# Fitting a helical minibinder to a Streptomyces DUF4288 protein

How can a small protein cover a greasy surface while satisfying the charges around it? Our site, on a DUF4288 domain-containing protein from Streptomyces, mixes aromatic and aliphatic side chains with lysine, aspartate and backbone hydrogen-bonding groups.

Target sequence: MSEIRRDEWVGMTKSARRYEPFWESVRVAEAQGRPVMHVVKVGKFIMQASTDIELAKLFAEHQIFDQDEVGEFDWVPDEFEVLHLRFKNTRTGEWESTIQSISTVPALPDVPK

Starting binder, 93 residues: GLEAYLEYRDALLRKARRSVERLKEGEAPKKIKRKLDRLEFKFRWLKGNVERYGPDDEELQELFRYFDREFGSLVRAIIFYEVLFHGKPALFN

Computed backbone of the complex, before any changes:
């Protein structure tokens, strides 16, 4: 089951593209050893990306301008598993939401020759 | 228009970098250097988005307003430390 012949893959891809189900997921890609990309966004704008989720998080956290007001960070998933950055403000003791997010995108499968 | 704004801000960022490089080693200069690094990166990234989305994109304009607030804060900090350590401002005088 982990090995798909070239002709089976090509046929499945053609059929699936017409009615592409939402079955290609981060979990499927990881189970198949396919890379995933973690995309750092500010609002709608892409800022950076990494294959290392911890590096993507660190990069986003580093962009906070007033670092001395940050006590700790939290990455909160939404209903689509997009991670949203918030931080605890040391001055007020309250959590502040940012517009920074990380979306994880799996690579497409390779096409065997 | 926006091209003149971008060129002017780019020039101001270069002036800010020179001023920060003249400040002596210390905890405040490290903090200011890190803030300037972040603003320089943000500005390059914002300029790239102008080409991608056009100058009239409302969300992009809001990001430029936020950048200006952060840069103004940094400029005031640089001037404060120039006076503190060198006896006079140098950035814009």
């Amino acid at each position: 089951m982990s090995e798909i012949r070239r002709d089976e893959w090509v046929g499945m891809t053609k059929s699936a593209r017409r009615y592409e189900p939402f079955w290609e997921s981060v979990r499927v890609a990881e189970a198949q050893g396919r890379p995933v990309m973690h995309v750092v966004k500010v609002g709608k704008f892409i800022m950076q990306a990494s294959t290392d989720i911890e590096l993507a998080k660190l990069f986003a956290e580093h962009q906070i301008f007033d670092q001395d007001e940050v006590g700790e960070f939290d990455w909160v998933p939404d209903e689509f598993e997009v991670l949203h950055l918030r931080f605890k403000n040391t001055r007020t003791g309250e959590w502040e939401s940012t517009i920074q997010s990380i979306s994880t995108v799996p690579a497409l499968p390779d096409v065997p020759k | 228009g926006l091209e003149a704004y971008l060129e002017y801000r780019d020039a101001l960022l270069r002036k800010a970098r020179r001023s920060v490089e003249r400040l002596k080693e210390g905890e405040a200069p490290k903090k200011i250097k890190r803030k300037l690094d972040r603003l320089e990166f943000k500005f390059r990234w914002l300029k790239g988005n102008v080409e991608r989305y056009g100058p009239d994109d409302e969300e992009l304009q809001e990001l430029f307003r936020y950048f200006d607030r952060e840069f103004g804060s940094l400029v005031r900090a640089i001037i404060f430390y120039e006076v503190l350590f060198h006896g006079k401002p140098a950035l814009f005088n």

The structures and binding effects described here are computed, not measured.

The binder meets the target through its second and third helices and the loop between them. These face target strand residues Val42, Phe45, Ile46 and Met47, and a helix-and-loop stretch from Phe59 to Asp68. Every substitution is in the binder, and each mutant is compared with the working design, the best so far.

## 1. Positions 45, 57 and 73

Changing tryptophan 45 to isoleucine, aspartate 57 to glutamate and serine 73 to alanine is predicted to diminish binding greatly. No reliable complex emerges. In the starting design, binder Trp45 covers target Val42, Phe45, Ile46 and Met47 and hydrogen-bonds to the Ile46 backbone. Isoleucine is probably too small to span this patch, although lengthening binder Asp57 could also disturb its salt bridge with target Lys44.

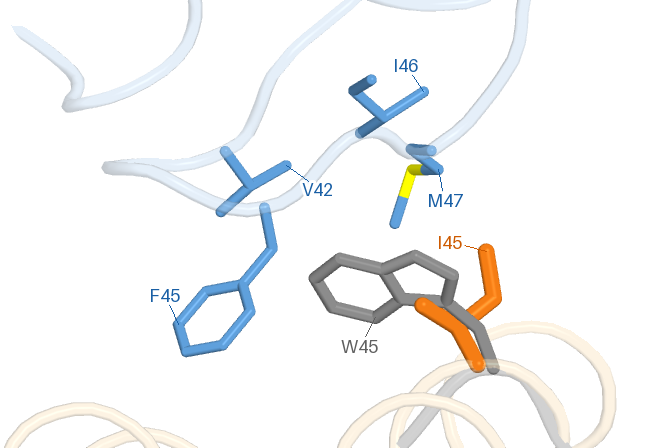
Tryptophan 45 to isoleucine, overlaid on the earlier pose, with the old side chain gray, the new one orange and target Val42, Phe45, Ile46 and Met47 blue. Throughout, dashed lines are the polar contacts of just the one model drawn; only those that persist from model to model count as bonds in the text.

## 2. Positions 39, 41 and 74

With leucine 39 to isoleucine, phenylalanine 41 to glycine and leucine 74 to tyrosine, the mutant ranks far worse. Its placement is uncertain. Glycine removes the ring that rests on target Met47 and Phe59, and it tends to destabilize helices. The other substitutions reshape the surroundings of target Phe65, which binder Leu39 contacts and Leu74 only grazes.

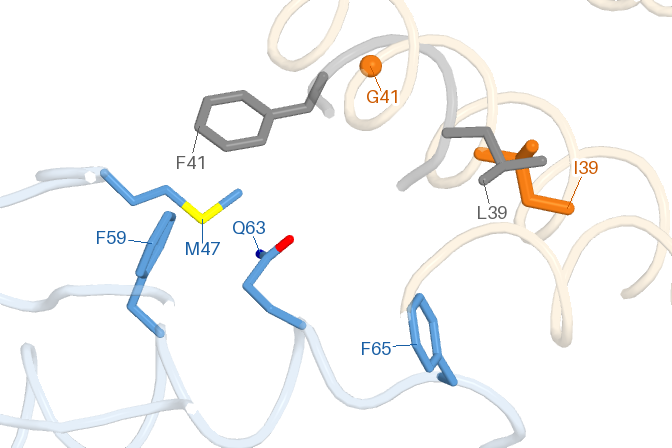
Phenylalanine 41 to glycine and leucine 39 to isoleucine, with target Met47, Phe59, Gln63 and Phe65.

## 3. Positions 38, 60 and 70

Arginine 38 to tyrosine, leucine 60 to isoleucine and glutamate 70 to aspartate are together predicted to be very harmful. Binder Arg38 normally lies along target His62 and Gln63 and hydrogen-bonds to the Phe65 backbone, a reach that a rigid ring may not reproduce. Binder Leu60 and Glu70 touch target Phe45 and Phe65, respectively. Without a dependable pose, we cannot tell which change matters most.

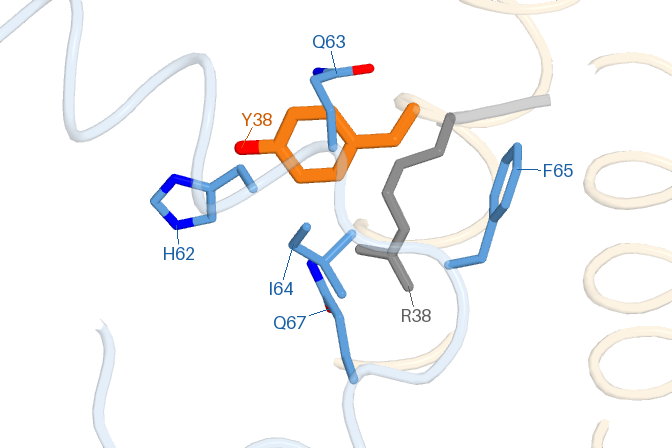
Arginine 38 to tyrosine, with target His62, Gln63, Ile64, Phe65 and Gln67.

## 4. Positions 49, 59 and 60

The combination of asparagine 49 to lysine, glutamate 59 to asparagine and leucine 60 to glutamine ranks much worse. The binder finds no convincing placement. All three original residues touch target Phe45, and binder Glu59 also pairs with target Lys44. Removing that acid and adding a lysine plausibly spoils the charge match, while glutamine offers the ring a more polar neighbor.

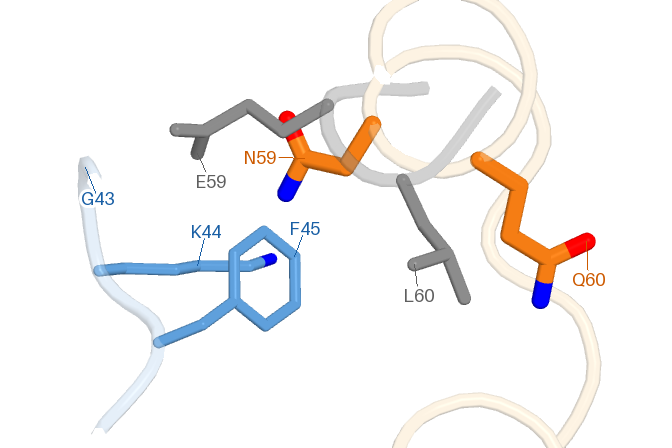
Glutamate 59 to asparagine and leucine 60 to glutamine, overlaid on the earlier pose, with target Gly43, Lys44 and Phe45.

## 5. Positions 42, 45 and 72

Changing lysine 42 to phenylalanine, tryptophan 45 to phenylalanine and glycine 72 to alanine is predicted to boost binding greatly. Binder Lys42 hydrogen-bonds to the backbone of target Gln63, whereas its replacement lies against target Met47, Phe65 and Ile99. Binder Phe45 covers the same strand residues as tryptophan, without the hydrogen bond. Binder Ala72 makes no lasting target contact but may steady the third helix.

Contacts also appear between binder Lys35 and target Asp66, binder Arg38 and target Phe65, and binder Glu59 and target Gly43. Burying more nonpolar surface seems worth the lost hydrogen bonds, though no substitution is tested alone. This mutant becomes the working design.

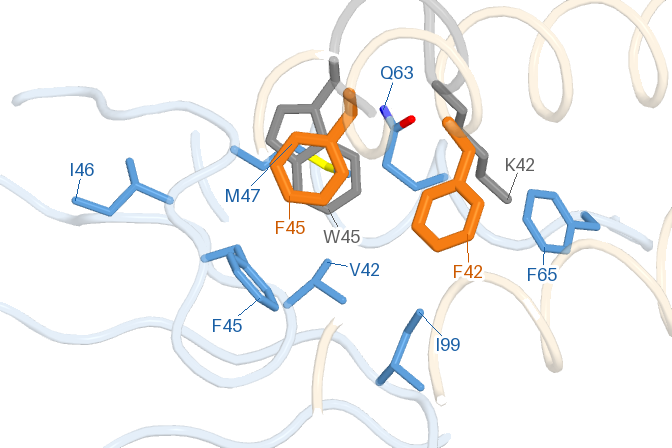
Tryptophan 45 to phenylalanine and lysine 42 to phenylalanine, with target Val42, Phe45, Ile46, Met47, Gln63, Phe65 and Ile99.

## 6. Positions 39, 49 and 63

Leucine 39 to glutamate, asparagine 49 to proline and leucine 63 to lysine are predicted to diminish binding sharply. The complex cannot be modelled with confidence. Binder Leu39 covers target Phe65, and binder Leu63 meets target Val42 and Phe45. Charges in these places would probably be costly to strip of water, and proline may distort the second helix.

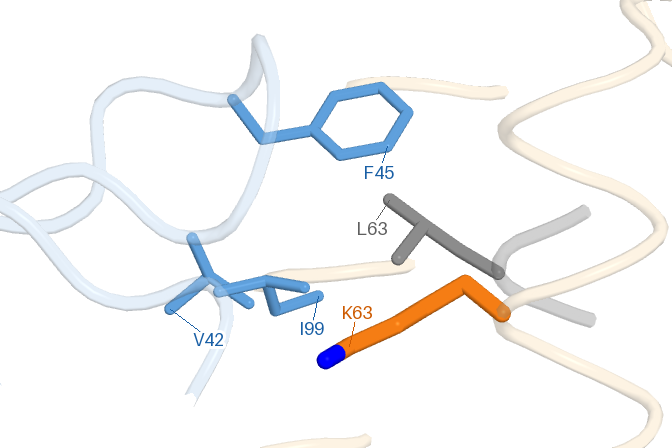
Leucine 63 to lysine, with target Val42, Phe45 and Ile99.

## 7. Positions 38, 49 and 70

A mutant carrying arginine 38 to glutamate, asparagine 49 to methionine and glutamate 70 to methionine ranks far worse. No trustworthy pose results. Binder Arg38 now hydrogen-bonds to the backbone of target His62 and touches Phe65 and Gln67; glutamate cannot donate such a bond. Methionine removes the like-charge pairing of binder Glu70 with target Asp66, but any relief is evidently insufficient.

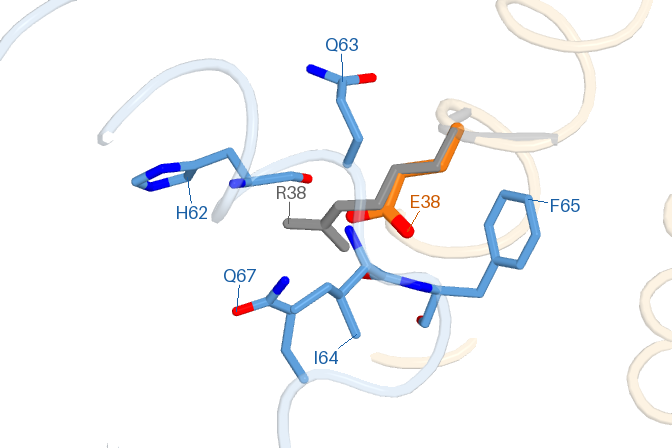
Arginine 38 to glutamate, overlaid on the earlier pose, with target His62, Gln63, Ile64, Phe65 and Gln67.

## 8. Positions 35, 57 and 66

Together, lysine 35 to leucine, aspartate 57 to glutamate and tyrosine 66 to phenylalanine are predicted to be highly harmful. The binding arrangement becomes uncertain. Binder Lys35 does two jobs, lying against target Phe65 and forming a salt bridge with Asp66. Leucine could do only the first. The subtler changes may also count, since binder Asp57 pairs with target Lys44 and binder Tyr66 touches target Phe65 and Ile99.

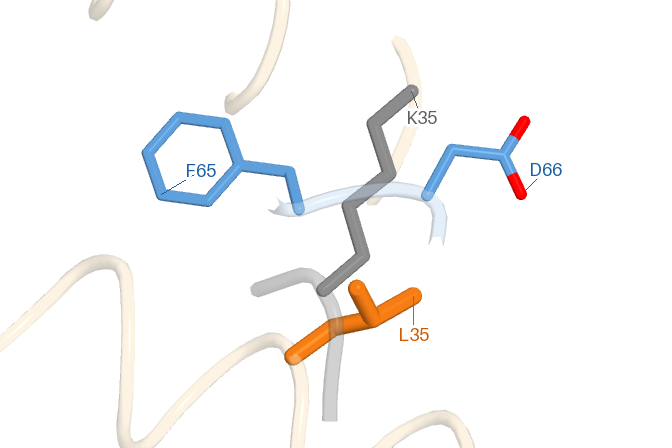
Lysine 35 to leucine, with target Phe65 and Asp66.

## 9. Positions 38, 41 and 66

Changing arginine 38 to asparagine, phenylalanine 41 to lysine and tyrosine 66 to glutamate yields a much worse ranking. There is no credible pose to inspect. Asparagine may be too short to reach the target backbone. The other substitutions put charges where rings meet largely nonpolar surface: target Met47 and Phe59 for binder Phe41, and target Phe65 and Ile99 for binder Tyr66.

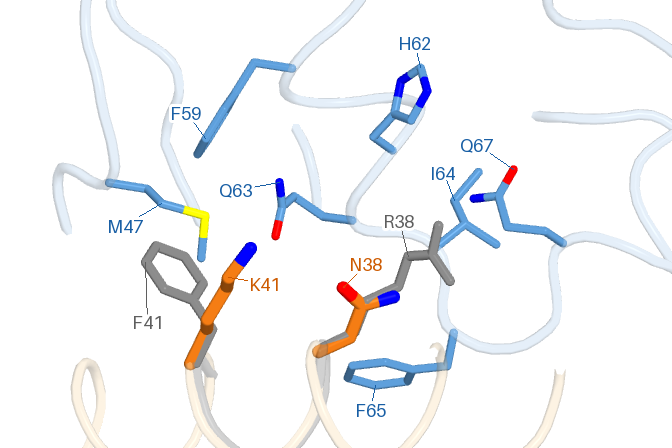
Arginine 38 to asparagine and phenylalanine 41 to lysine, overlaid on the earlier pose, with target Met47, Phe59, His62, Gln63, Ile64, Phe65 and Gln67.

## 10. Positions 31, 38 and 45

Lysine 31 to asparagine, arginine 38 to lysine and phenylalanine 45 to tyrosine are predicted to diminish binding substantially. Yet the contacts largely survive. Binder Asn31 keeps touching target Asp68 and adds a hydrogen bond. Binder Lys38 retains arginine's contacts and also reaches target Ile64. Binder Tyr45 covers the same patch and hydrogen-bonds to the backbone of target Phase45's strand at Phe45 itself. The contacts do not explain the drop, though losing a positive charge near target Asp68 or burying a hydroxyl might contribute.

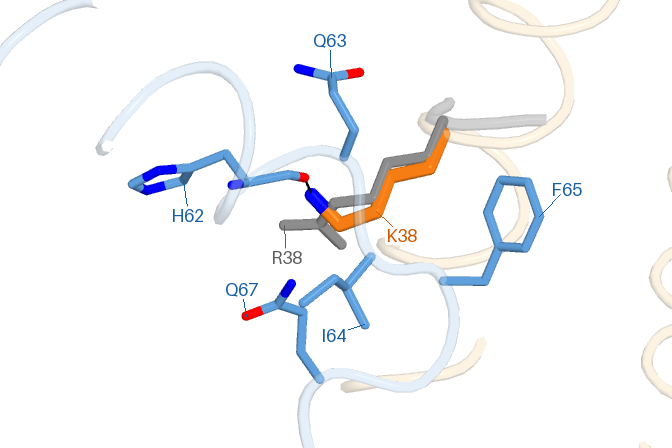
Arginine 38 to lysine, with target His62, Gln63, Ile64, Phe65 and Gln67.

## 11. Positions 45, 60 and 63

With phenylalanine 45 to tyrosine, leucine 60 to alanine and leucine 63 to arginine, the design ranks far worse. Its position on the target is unresolved. All three original side chains surround target Phe45. Tyrosine is compatible with a bound pose in mutant 10, so suspicion falls on the gap left by alanine and the charge introduced by arginine.

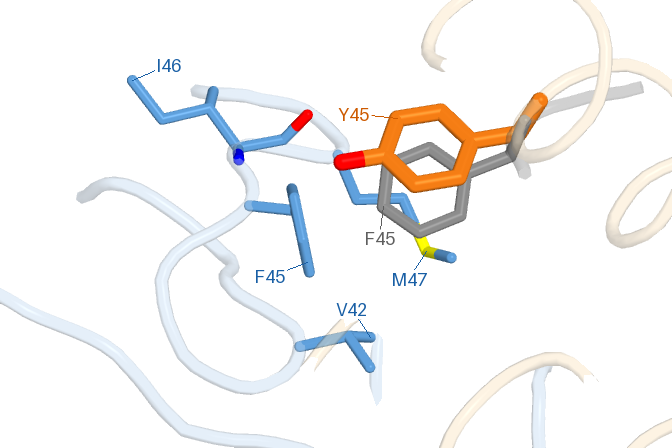
Phenylalanine 45 to tyrosine, overlaid on the earlier pose, with target Val42, Phe45, Ile46 and Met47.

## 12. Positions 35, 39 and 45

Lysine 35 to leucine, leucine 39 to aspartate and phenylalanine 45 to methionine are jointly predicted to be severely harmful. No reliable arrangement appears. The salt bridge to target Asp66 is no longer possible, and an acid replaces a nonpolar neighbor of target Phe65. Flexible methionine may also cover the target's strand patch less well than a flat ring.

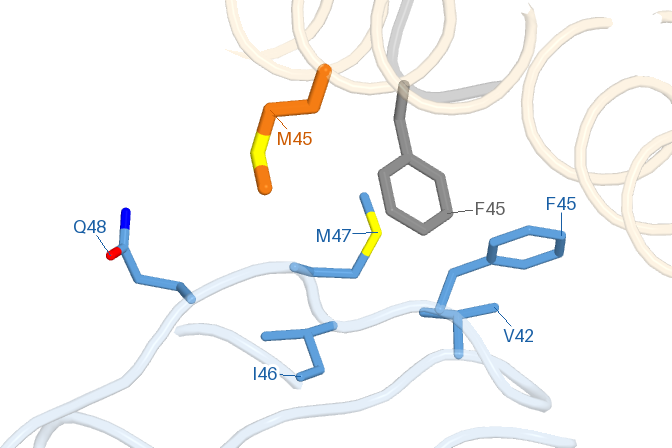
Phenylalanine 45 to methionine, with target Val42, Phe45, Ile46, Met47 and Gln48.

## 13. Positions 41, 42 and 53

Changing phenylalanine 41 to methionine, phenylalanine 42 to tyrosine and tyrosine 53 to glutamate is predicted to diminish binding markedly. The binder still docks, but over a thinner interface. Binder Met41 keeps target Met47 and Phe59 while losing Gln63. Binder Tyr42 keeps target Phe65 but loses Met47 and Ile99, perhaps because its hydroxyl fits poorly there.

Binder Glu53 still touches target Phe45 but loses Lys44, despite their opposite charges. The losses spread: binder Phe45 leaves target Ile46, and binder Tyr66 leaves target Ile99.

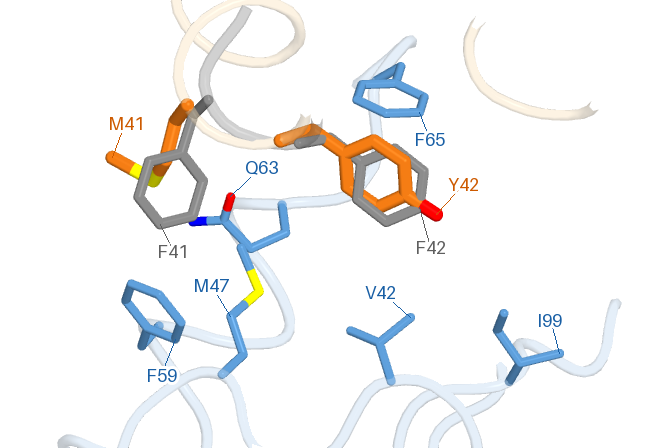
Phenylalanine 41 to methionine and phenylalanine 42 to tyrosine, with target Val42, Met47, Phe59, Gln63, Phe65 and Ile99.

## 14. Positions 38, 41 and 66

The mutant with arginine 38 to valine, phenylalanine 41 to serine and tyrosine 66 to phenylalanine ranks much worse. Its docking is again uncertain. Valine's side chain cannot hydrogen-bond to target His62, and serine probably leaves target Met47 and Phe59 uncovered. These changes obscure any effect of removing the hydroxyl from binder Tyr66.

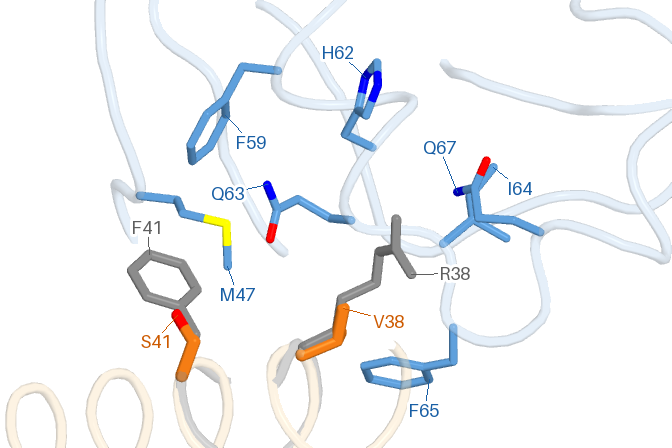
Arginine 38 to valine and phenylalanine 41 to serine, overlaid on the earlier pose, with target Met47, Phe59, His62, Gln63, Ile64, Phe65 and Gln67.

## 15. Positions 38, 49 and 70

Arginine 38 to tryptophan, asparagine 49 to phenylalanine and glutamate 70 to leucine are predicted to be strongly harmful. Although all three add hydrophobic character near target Phe45 or Phe65, no convincing complex forms. Shape may be the obstacle: bulky rings replace a slender arginine that reaches the target backbone and a compact asparagine beside target Phe45.

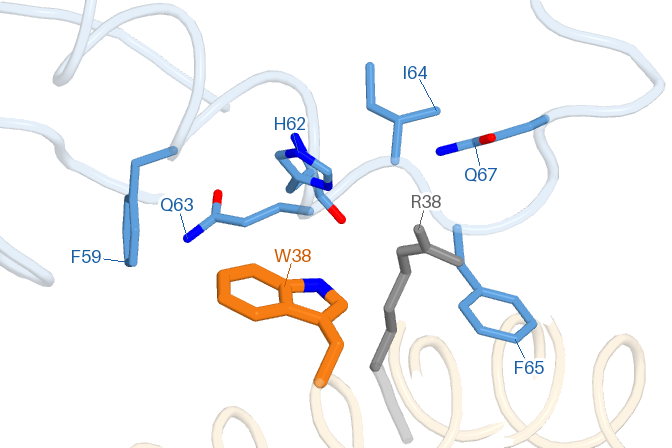
Arginine 38 to tryptophan, with target Phe59, His62, Gln63, Ile64, Phe65 and Gln67.

## 16. Positions 2, 8 and 29

With leucine 2 to methionine, tyrosine 8 to glutamate and proline 29 to alanine, the mutant ranks better. None of these positions touches the target consistently, before or after, so contacts do not explain the gain. The first two lie in the first helix and the third in the second helix, where they may influence the binder's own fold. All three are carried forward.

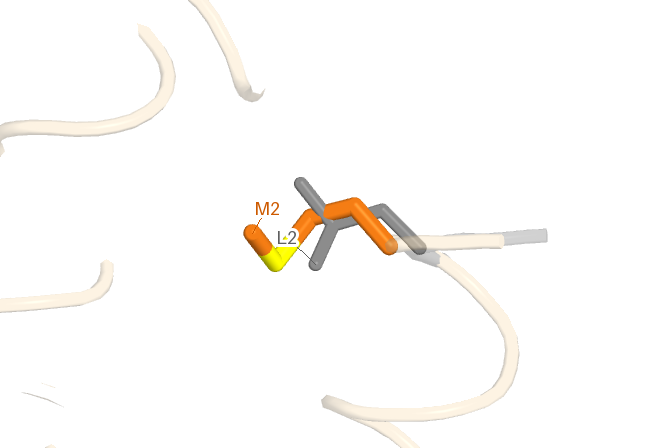
Leucine 2 to methionine, with no target residue near enough to be drawn.

## What this target wants from a binder

The best design combines the substitutions of mutants 5 and 16. It ranks far better than the start, and its interface is predicted with confidence.

Final binder: GMEAYLEERDALLRKARRSVERLKEGEAAKKIKRKLDRLEFFFRFLKGNVERYGPDDEELQELFRYFDREFASLVRAIIFYEVLFHGKPALFN

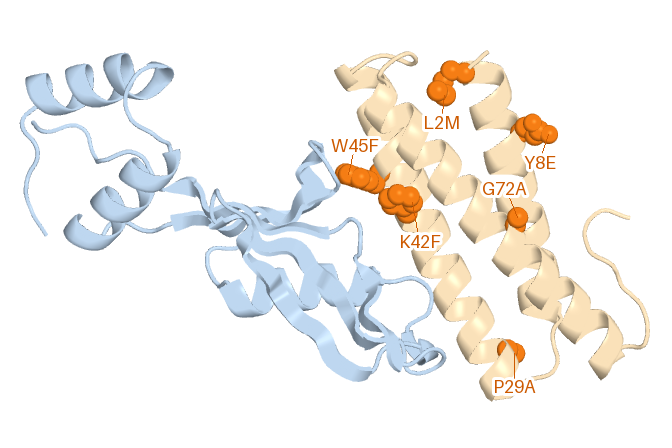
The whole final complex, with the target pale blue, the binder pale orange and side chains that differ from the start as orange spheres.

Because substitutions come in groups, preferences at single positions remain inferences. The predictions favor a central cluster of binder phenylalanines: Phe41 against target Met47, Phe59 and Gln63; Phe42 against target Phe65 and Ile99; and Phe45 across the target's strand patch. Binder Leu60, Leu63, Tyr53 and compact Asn49 surround target Phe45, while binder Leu39 and Tyr66 flank target Phe65.

At the edges, the predictions favor matched charges: binder Lys31 and Lys35 opposite target Asp68 and Asp66, and binder Asp57 and Glu59 near target Lys44. Binder Arg38 supplies a long hydrogen-bond donor for the backbone of target His62 and Ile64. Binder Glu70 touches target Phe65 despite the nearby Asp66, and no mutant replacing it ranks better.

The predictions argue against putting charges into the nonpolar center, replacing its rings with small side chains, adding hydroxyls at binder positions 42 and 45, or trading the charged edge for indiscriminate hydrophobic bulk.